# Fitting a two-helix minibinder to ScpB

One leucine stood out on our target, the SMC-Scp complex subunit ScpB from the Parcubacteria group. It sat on a helix where both helices of the starting design, a 64-residue minibinder, converged.

Target: MNLESKIESMLFFKNEPVSIIELGKLLGEKIDVVRIALTNLQDFYKNRGIVIVSDGEYVNFGTHPNVSSLIENLQKEEFSRELGRAGLETLAIVLYKGPVSRREIDHIRGVNSSFILRTLLIRGLVERSDPVAAGQEVRDRSYNYKPTLKLLEYLGITHREDLPQYQDAFKKIEEFVAISPTEQNE

Starting binder: MFSKLSKKQEFALLYKVFQDAYNNDDDFDDFNDGDSEDFRRARRQLLRPLAEPLLKAMREALAQ

Structure prediction before any mutation:
């Protein structure tokens, strides 16, 4: 198997930018030889939907610029299947009312939110709030959820109170929770 | 597998997904056992306007 094929396989397997110096080390080749092989690979891929992208220090596979819109649409469809309105509603509840339990989220949404909460956890948008640093309250079956620092950074805020209509949204959630259909106020 | 979104690109895509979902009624979780029609109505009246300020906050973050 020639050097170009080995590099191609490593880029495919790594699925992330790889330093050209690291490629030389892993393959036991001089940097000049690796750069020539990369040029040959770039020429091989020049008219294809997959291309070699480099900044001179790192190299990766990428998609051809002419298909950027297609790739973005495919990625959008994946996010839509995972999150959708359920994600939007759940994230809003956690952001405006958190820390909030899964039971409260289920009550507010009227559906089981276990799947969407797992998705938001995996995406790093929400996190479980330990109900207590001490261990005594952990027998509680309700997990609390709060926004992550990542989410606040995305929103460009340092405190949840900076959100539009924060006080009104918080009050509306509190008022709705008070209308429990099973509590049925006397 | 090939191109990966930057954090900023990921956030922008997330906003587009949420905005589309907010504008589209096809993606509902509105099947509820035992809830009264009045309670389901109150829930809908809470959830839709709750999402609007979040979408506004996301839009403003992306516009800067």
């Amino acid at each position: 198997m020639n050097l170009e094929s080995k590099i191609e396989s490593m880029l495919f397997f790594k699925n992330e930018p790889v330093s050209i110096i690291e490629l030389g080390k892993l393959l036991g080749e001089k940097i000049d030889v690796v750069r020539i092989a990369l040029t040959n690979l770039q020429d091989f891929y020049k008219n294809r939907g997959i291309v070699i992208v480099s900044d001179g220090e790192y190299v990766n596979f990428g998609t051809h610029p002419n298909v950027s819109s297609l790739i973005e649409n495919l990625q959008k469809e994946e996010f839509s299947r995972e999150l959708g309105r359920a994600g939007l509603e759940t994230l809003a509840i956690v952001l405006y009312k958190g820390p909030v339990s899964r039971r409260e989220i289920d009550h507010i949404r009227g559906v089981n939110s276990s799947f969407i909460l797992r998705t938001l956890l995996i995406r790093g948008l929400v996190e479980r709030s330990d109900p207590v640093a001490a261990g005594q309250e952990v027998r509680d079956r309700s997990y609390n959820y709060k926004p992550t620092l990542k989410l606040l950074e995305y929103l460009g805020i340092t405190h949840r109170e900076d959100l539009p209509q924060y006080q009104d949204a918080f009050k509306k959630i509190e008022e709705f929770v008070a209308i429990s259909p099973t509590e049925q106020n006397e | 597998m090939f191109s990966k979104l930057s954090k900023k690109q990921e956030f922008a895509l997330l906003y587009k997904v949420f905005q589309d979902a907010y504008n589209n009624d096809d993606d509902f979780d509105d099947f509820n056992d035992g809830d009264s029609e009045d309670f389901r109505r109150a829930r809908r009246q809470l959830l839709r306007p709750l999402a609007e300020p979040l979408l506004k906050a996301m839009r403003e973050a992306l516009a800067q």

That leucine was target L88. Binder helix 1 also lay along target K76 and F79, while helix 2 reached target Y96 and F176. Every structure and binding effect here was computed rather than measured. All changes were made to the binder, each time starting from the running best.

## 1. F18E and D29R

Here was the prediction for F18E with D29R: binding was sharply down. No reliable pose emerged. F18 in helix 1 had rested against target G87, L88 and L91, and loop residue D29 had formed a salt bridge with target R109. A charge on a nonpolar patch and a reversed charge beside arginine were both plausible causes.

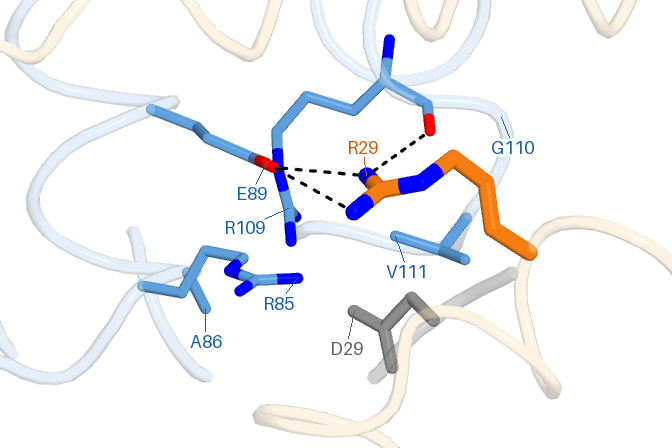
D29R near target E89, R109 and G110, with the old side chain gray, the new one orange and target residues blue. Each close-up shows one of several predicted models, with close polar atoms joined by dashes; some don't hold up in repeat predictions, and the text doesn't count them.

## 2. L13V and L55A

This variant's predicted engagement with the target faded dramatically, leaving no trustworthy pose. L13 in helix 1 had met target Q75, K76 and F79, and L55 in helix 2 had met target L88. Shortening both probably removed too much nonpolar packing.

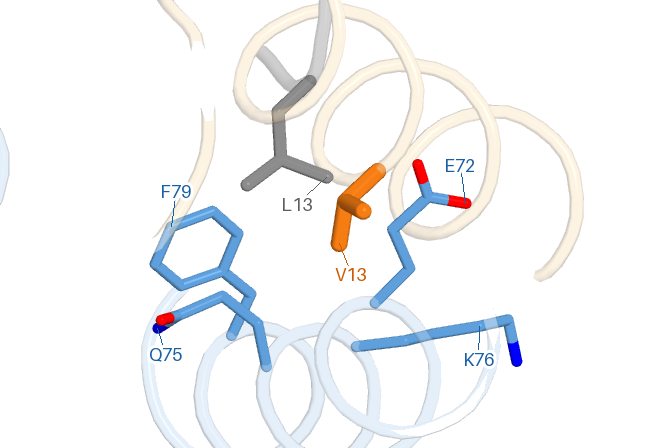
L13V with target E72, Q75, K76 and F79.

## 3. L13I and A42R

Given L13I and A42R, the variant was expected to surpass the running best in binding. Isoleucine kept leucine's bulk and partners and added target E72. In helix 2, arginine extended alanine's contact with target F176 to R109 and G110. Broader packing at either position may have helped, despite a few contacts lost elsewhere. Both changes were carried forward.

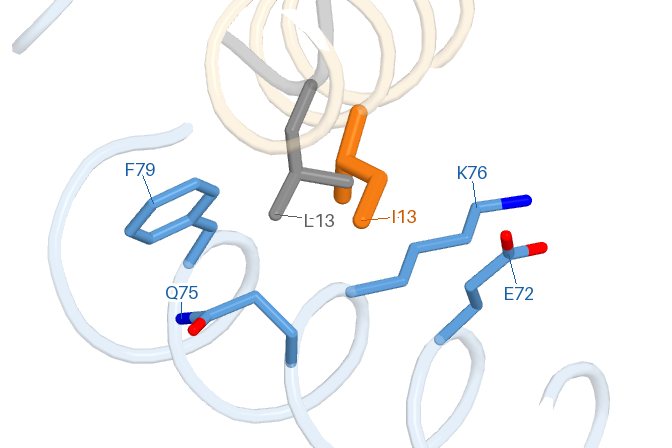
L13I with target E72, Q75, K76 and F79.

## 4. S3G, K16E and P53A

The computed effect of these changes on binding was an improvement. Near the N-terminus, G3 grazed target T63, where serine had lacked a steady partner. In helix 1, the previously unpaired position 16 now formed a salt bridge with target K76.

In helix 2, A53 gave up proline's packing on target P164 and Q165 but stayed against Y96 and gained a backbone hydrogen bond to it. Alanine also generally suits a helix better. The credit could not be divided, and all three changes entered the running best.

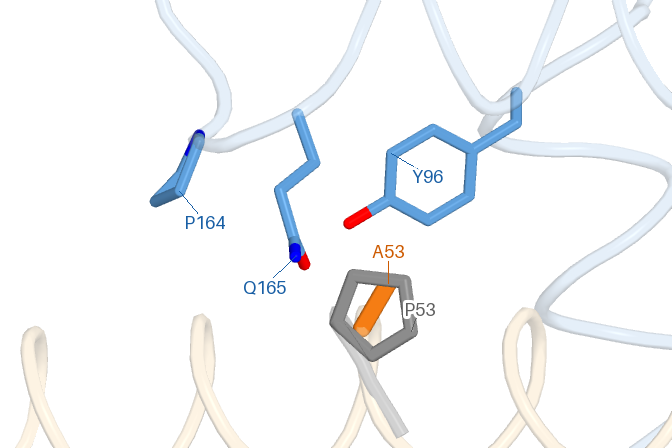
P53A with target Y96, P164 and Q165.

## 5. D20E and K56E

With D20E and K56E introduced, predicted affinity held steady. The longer acid in helix 1 preserved the salt bridge to target K76, while position 56 in helix 2 lost only a glancing touch on target Q165. Neither change was kept.

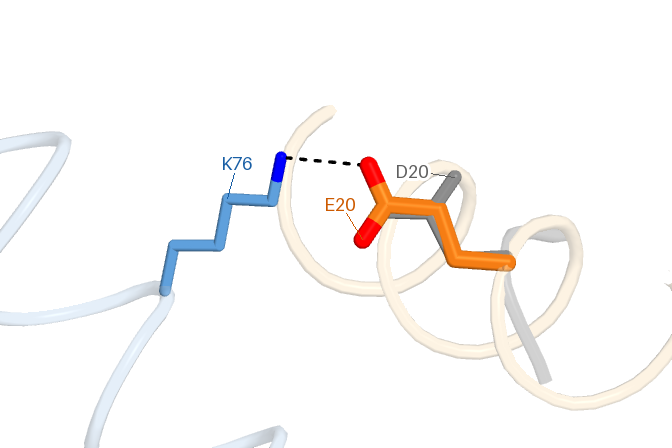
D20E with target K76.

## 6. D29G, L54A and K56E

This variant was predicted to bind about as well as the running best, which stayed in place. In helix 2, A54 retained target A92 but lost L88 and L91. Previously unengaged position 29 gained a backbone hydrogen bond to target E89, and E56 packed against target P164 and hydrogen-bonded to Q165. These gains may have offset the smaller side chain.

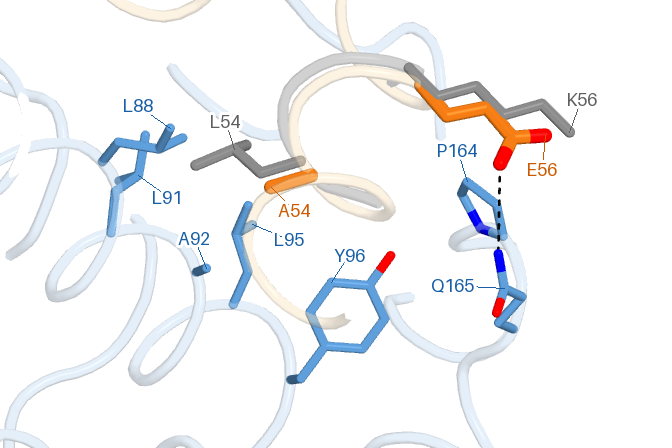
L54A and K56E with target L88, L91, A92, P164 and Q165.

## 7. D29G and D33P

The call for D29G with D33P was that modelled binding stayed flat. Neither loop position had a stable target partner before or after, and G29's hydrogen bond from the previous variant did not recur. Both changes were dropped.

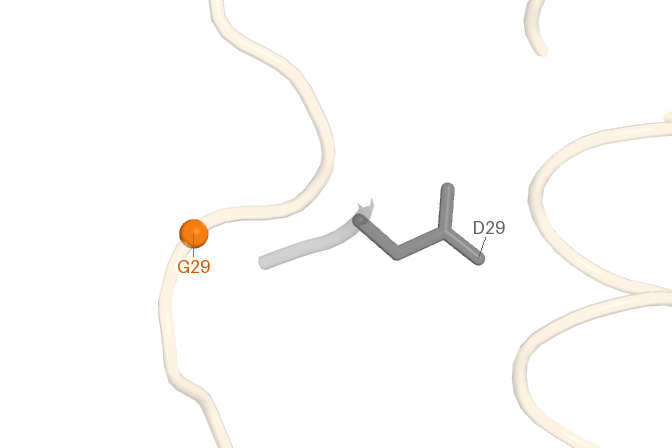
D29G, with the old binder laid onto the new pose and no target residue close enough to draw.

## 8. D35A, P49D and K56E

Predicted engagement remained steady with these changes, and none was retained. Two idle positions found partners: loop residue A35 met target P181, and D49 in helix 2 formed a salt bridge with target K172. Position 56 still only brushed target Q165. Meanwhile binder L50 lost target A92, I93 and Y96, perhaps cancelling the gains.

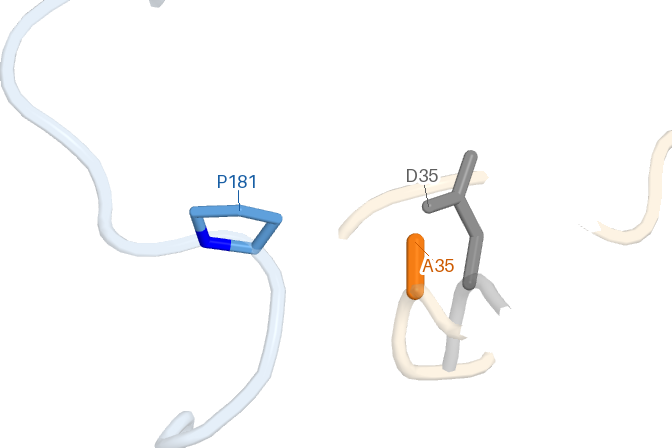
D35A with target P181.

## 9. Q9A, D25P and F39L

Given these changes, the variant was expected to equal the running best, which it did not replace. A9 in helix 1 lost a faint contact with target E72, and loop residue P25 gave up the salt bridge to target R85. In helix 2, L39 kept target F176 but not H107. The lost contacts seemed dispensable, though new ones elsewhere may have compensated.

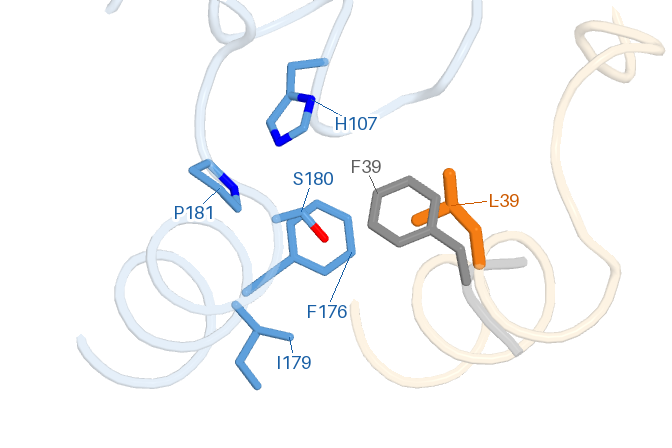
F39L with target H107, F176, I179, S180 and P181.

## 10. K4I and F11W

The predicted effect of K4I with F11W was neutral, and neither was adopted. Near the N-terminus, I4 traded a hydrogen bond to target N15 for packing on T63. In helix 1, the larger tryptophan added target L151 to Y154 and L155, but binder L14 lost target L125, so the extra reach may have come at a price.

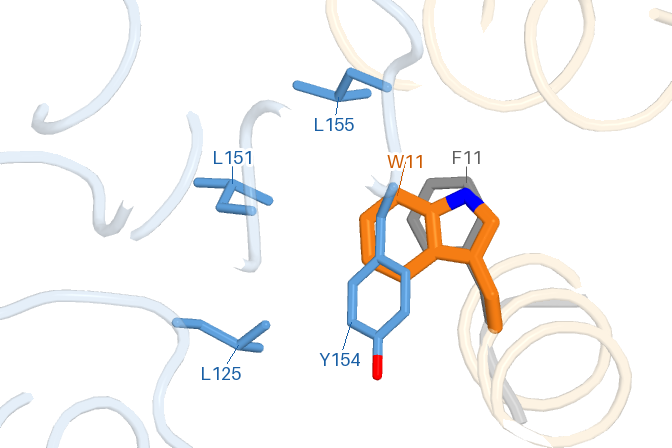
F11W with target L125, L151, Y154 and L155.

## 11. F2Y, F11L and F18L

With these changes introduced, computed affinity held level, leaving the running best unchanged. Position 2 stayed unengaged. L11 kept target Y154 but lost L155, while L18 kept target L83 and L88 but lost G87 and L91. Nonpolar character apparently mattered more here than an aromatic ring.

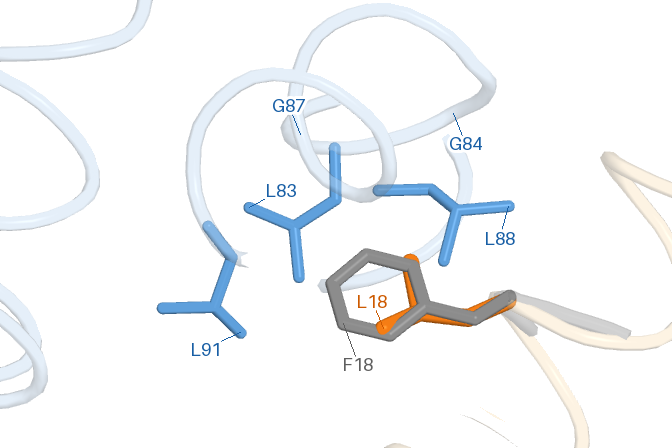
F18L with target L83, G84, G87, L88 and L91.

## 12. L5P and A51F

This variant was predicted to bind less avidly than the running best and was discarded. Proline in the N-terminal loop kept target Q75 but lost I71 and E72. In helix 2, phenylalanine added target E89 to alanine's contact with L88, while binder Y22 lost L88. Thinner packing at position 5 or crowding at 51 could have been responsible.

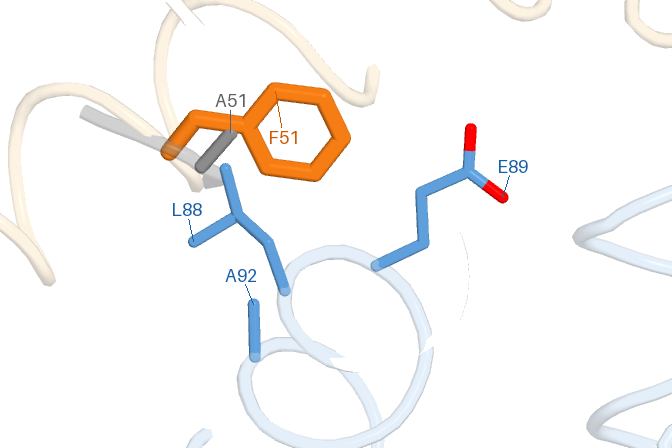
A51F with target L88, E89 and A92.

## 13. K4Q and R42Y

Here the forecast for binding was flat, so neither change stayed. Q4 lost the hydrogen bond to target N15 and merely skimmed G62 and T63. Y42 kept target F176 but lost I179, which arginine had reached in the running best. Neither positive charge appeared essential.

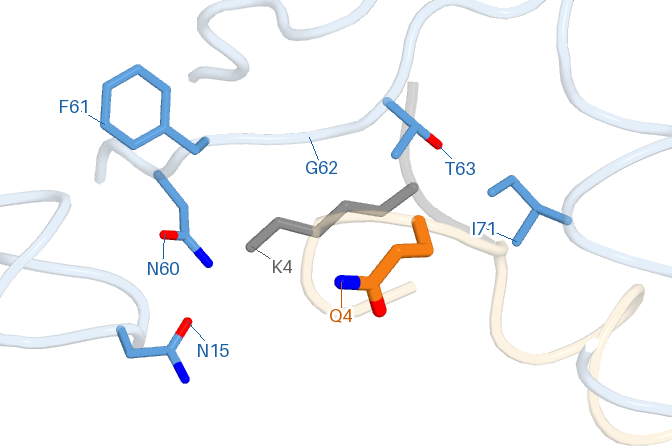
K4Q with target N15, N60, G62 and T63.

## 14. F39R, L54A and A61L

Predicted engagement faded with these helix 2 changes, and all were set aside. R39 exchanged packing on target H107 and F176 for a hydrogen bond to S180. A54 again lost target L88 and L91, while the bulkier L61 added target Y154 to L155. Since L54A had been tolerated in other company, the cost may have come from its partners or the combination.

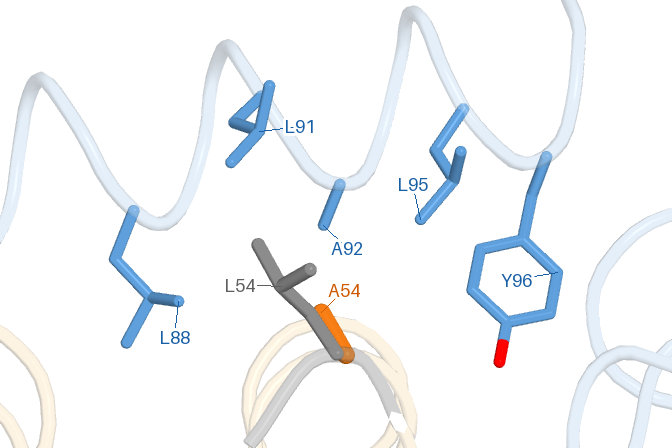
L54A with target L88, L91, A92, L95 and Y96.

## 15. A21K and L50M

Given A21K and L50M, the variant was expected to fall short of the running best in binding, and it was dropped. In helix 1, lysine kept target G84 but swapped R85 for S80, possibly repelled by the arginine. In helix 2, methionine kept target A92, I93 and I173 but lost Y96, as did binder A53's hydrogen bond. Either change could have hurt.

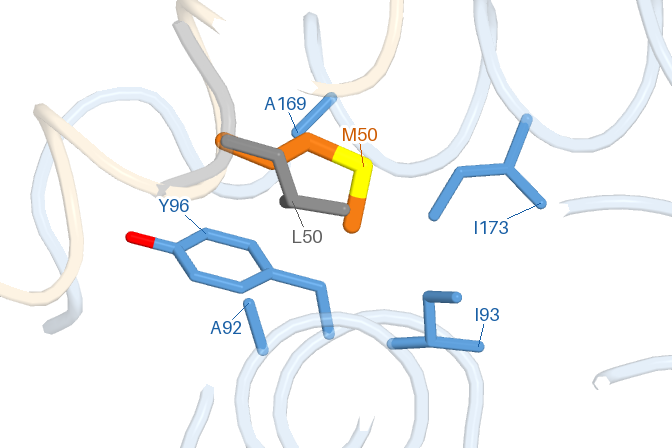
L50M with target A92, I93, Y96, A169 and I173.

## 16. K7F, F11N and L55M

The modelled effect on binding was a reduction, so these changes were not kept. In helix 1, F7 added target E153 to Y154. N11 stayed against target Y154 and hydrogen-bonded to its backbone, but lost L155. M55 still met target L88. Since leucine at 11 had lost L155 without an overall penalty, asparagine's polarity was a suspect, though an unproven one.

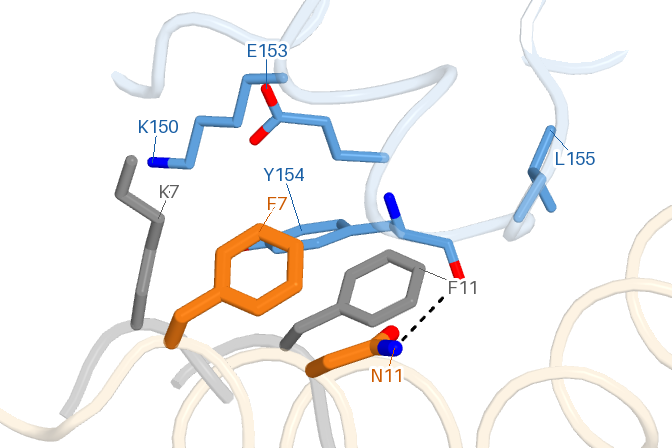
K7F and F11N with target K150, E153, Y154 and L155.

## What this target wants

The overall best was variant 4, carrying S3G, L13I, K16E, A42R and P53A. It was predicted to bind far better than the start, with a confidently modelled interface.

Final binder: MFGKLSKKQEFAILYEVFQDAYNNDDDFDDFNDGDSEDFRRRRRQLLRPLAEALLKAMREALAQ

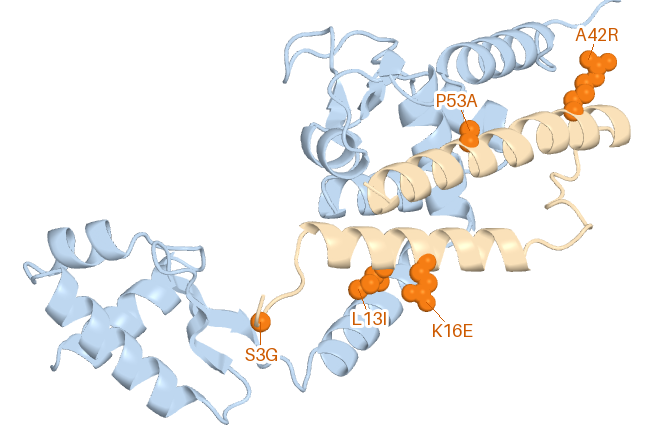
The final complex, with the target pale blue, the binder pale orange and side chains that differ from the start as orange spheres.

The predictions favored nonpolar side chains around target L88, supplied by binder F18, Y22, A51, L54 and L55. They also favored isoleucine at binder 13 against target F79, a sizeable hydrophobe at 11 against target Y154, and leucine at 50 with alanine at 53 against target Y96. Over target F176, binder 39 accepted phenylalanine or leucine, and 42 accepted arginine or tyrosine. Acids at binder 16 and 20 complemented target K76.

Because changes came in groups, the warnings remained inferences. The predictions argued against charge at binder 18 or 39, positive residues at 21 or 29, polarity at 11, bulk at 51, proline at 5, and shortening 13 and 55 together.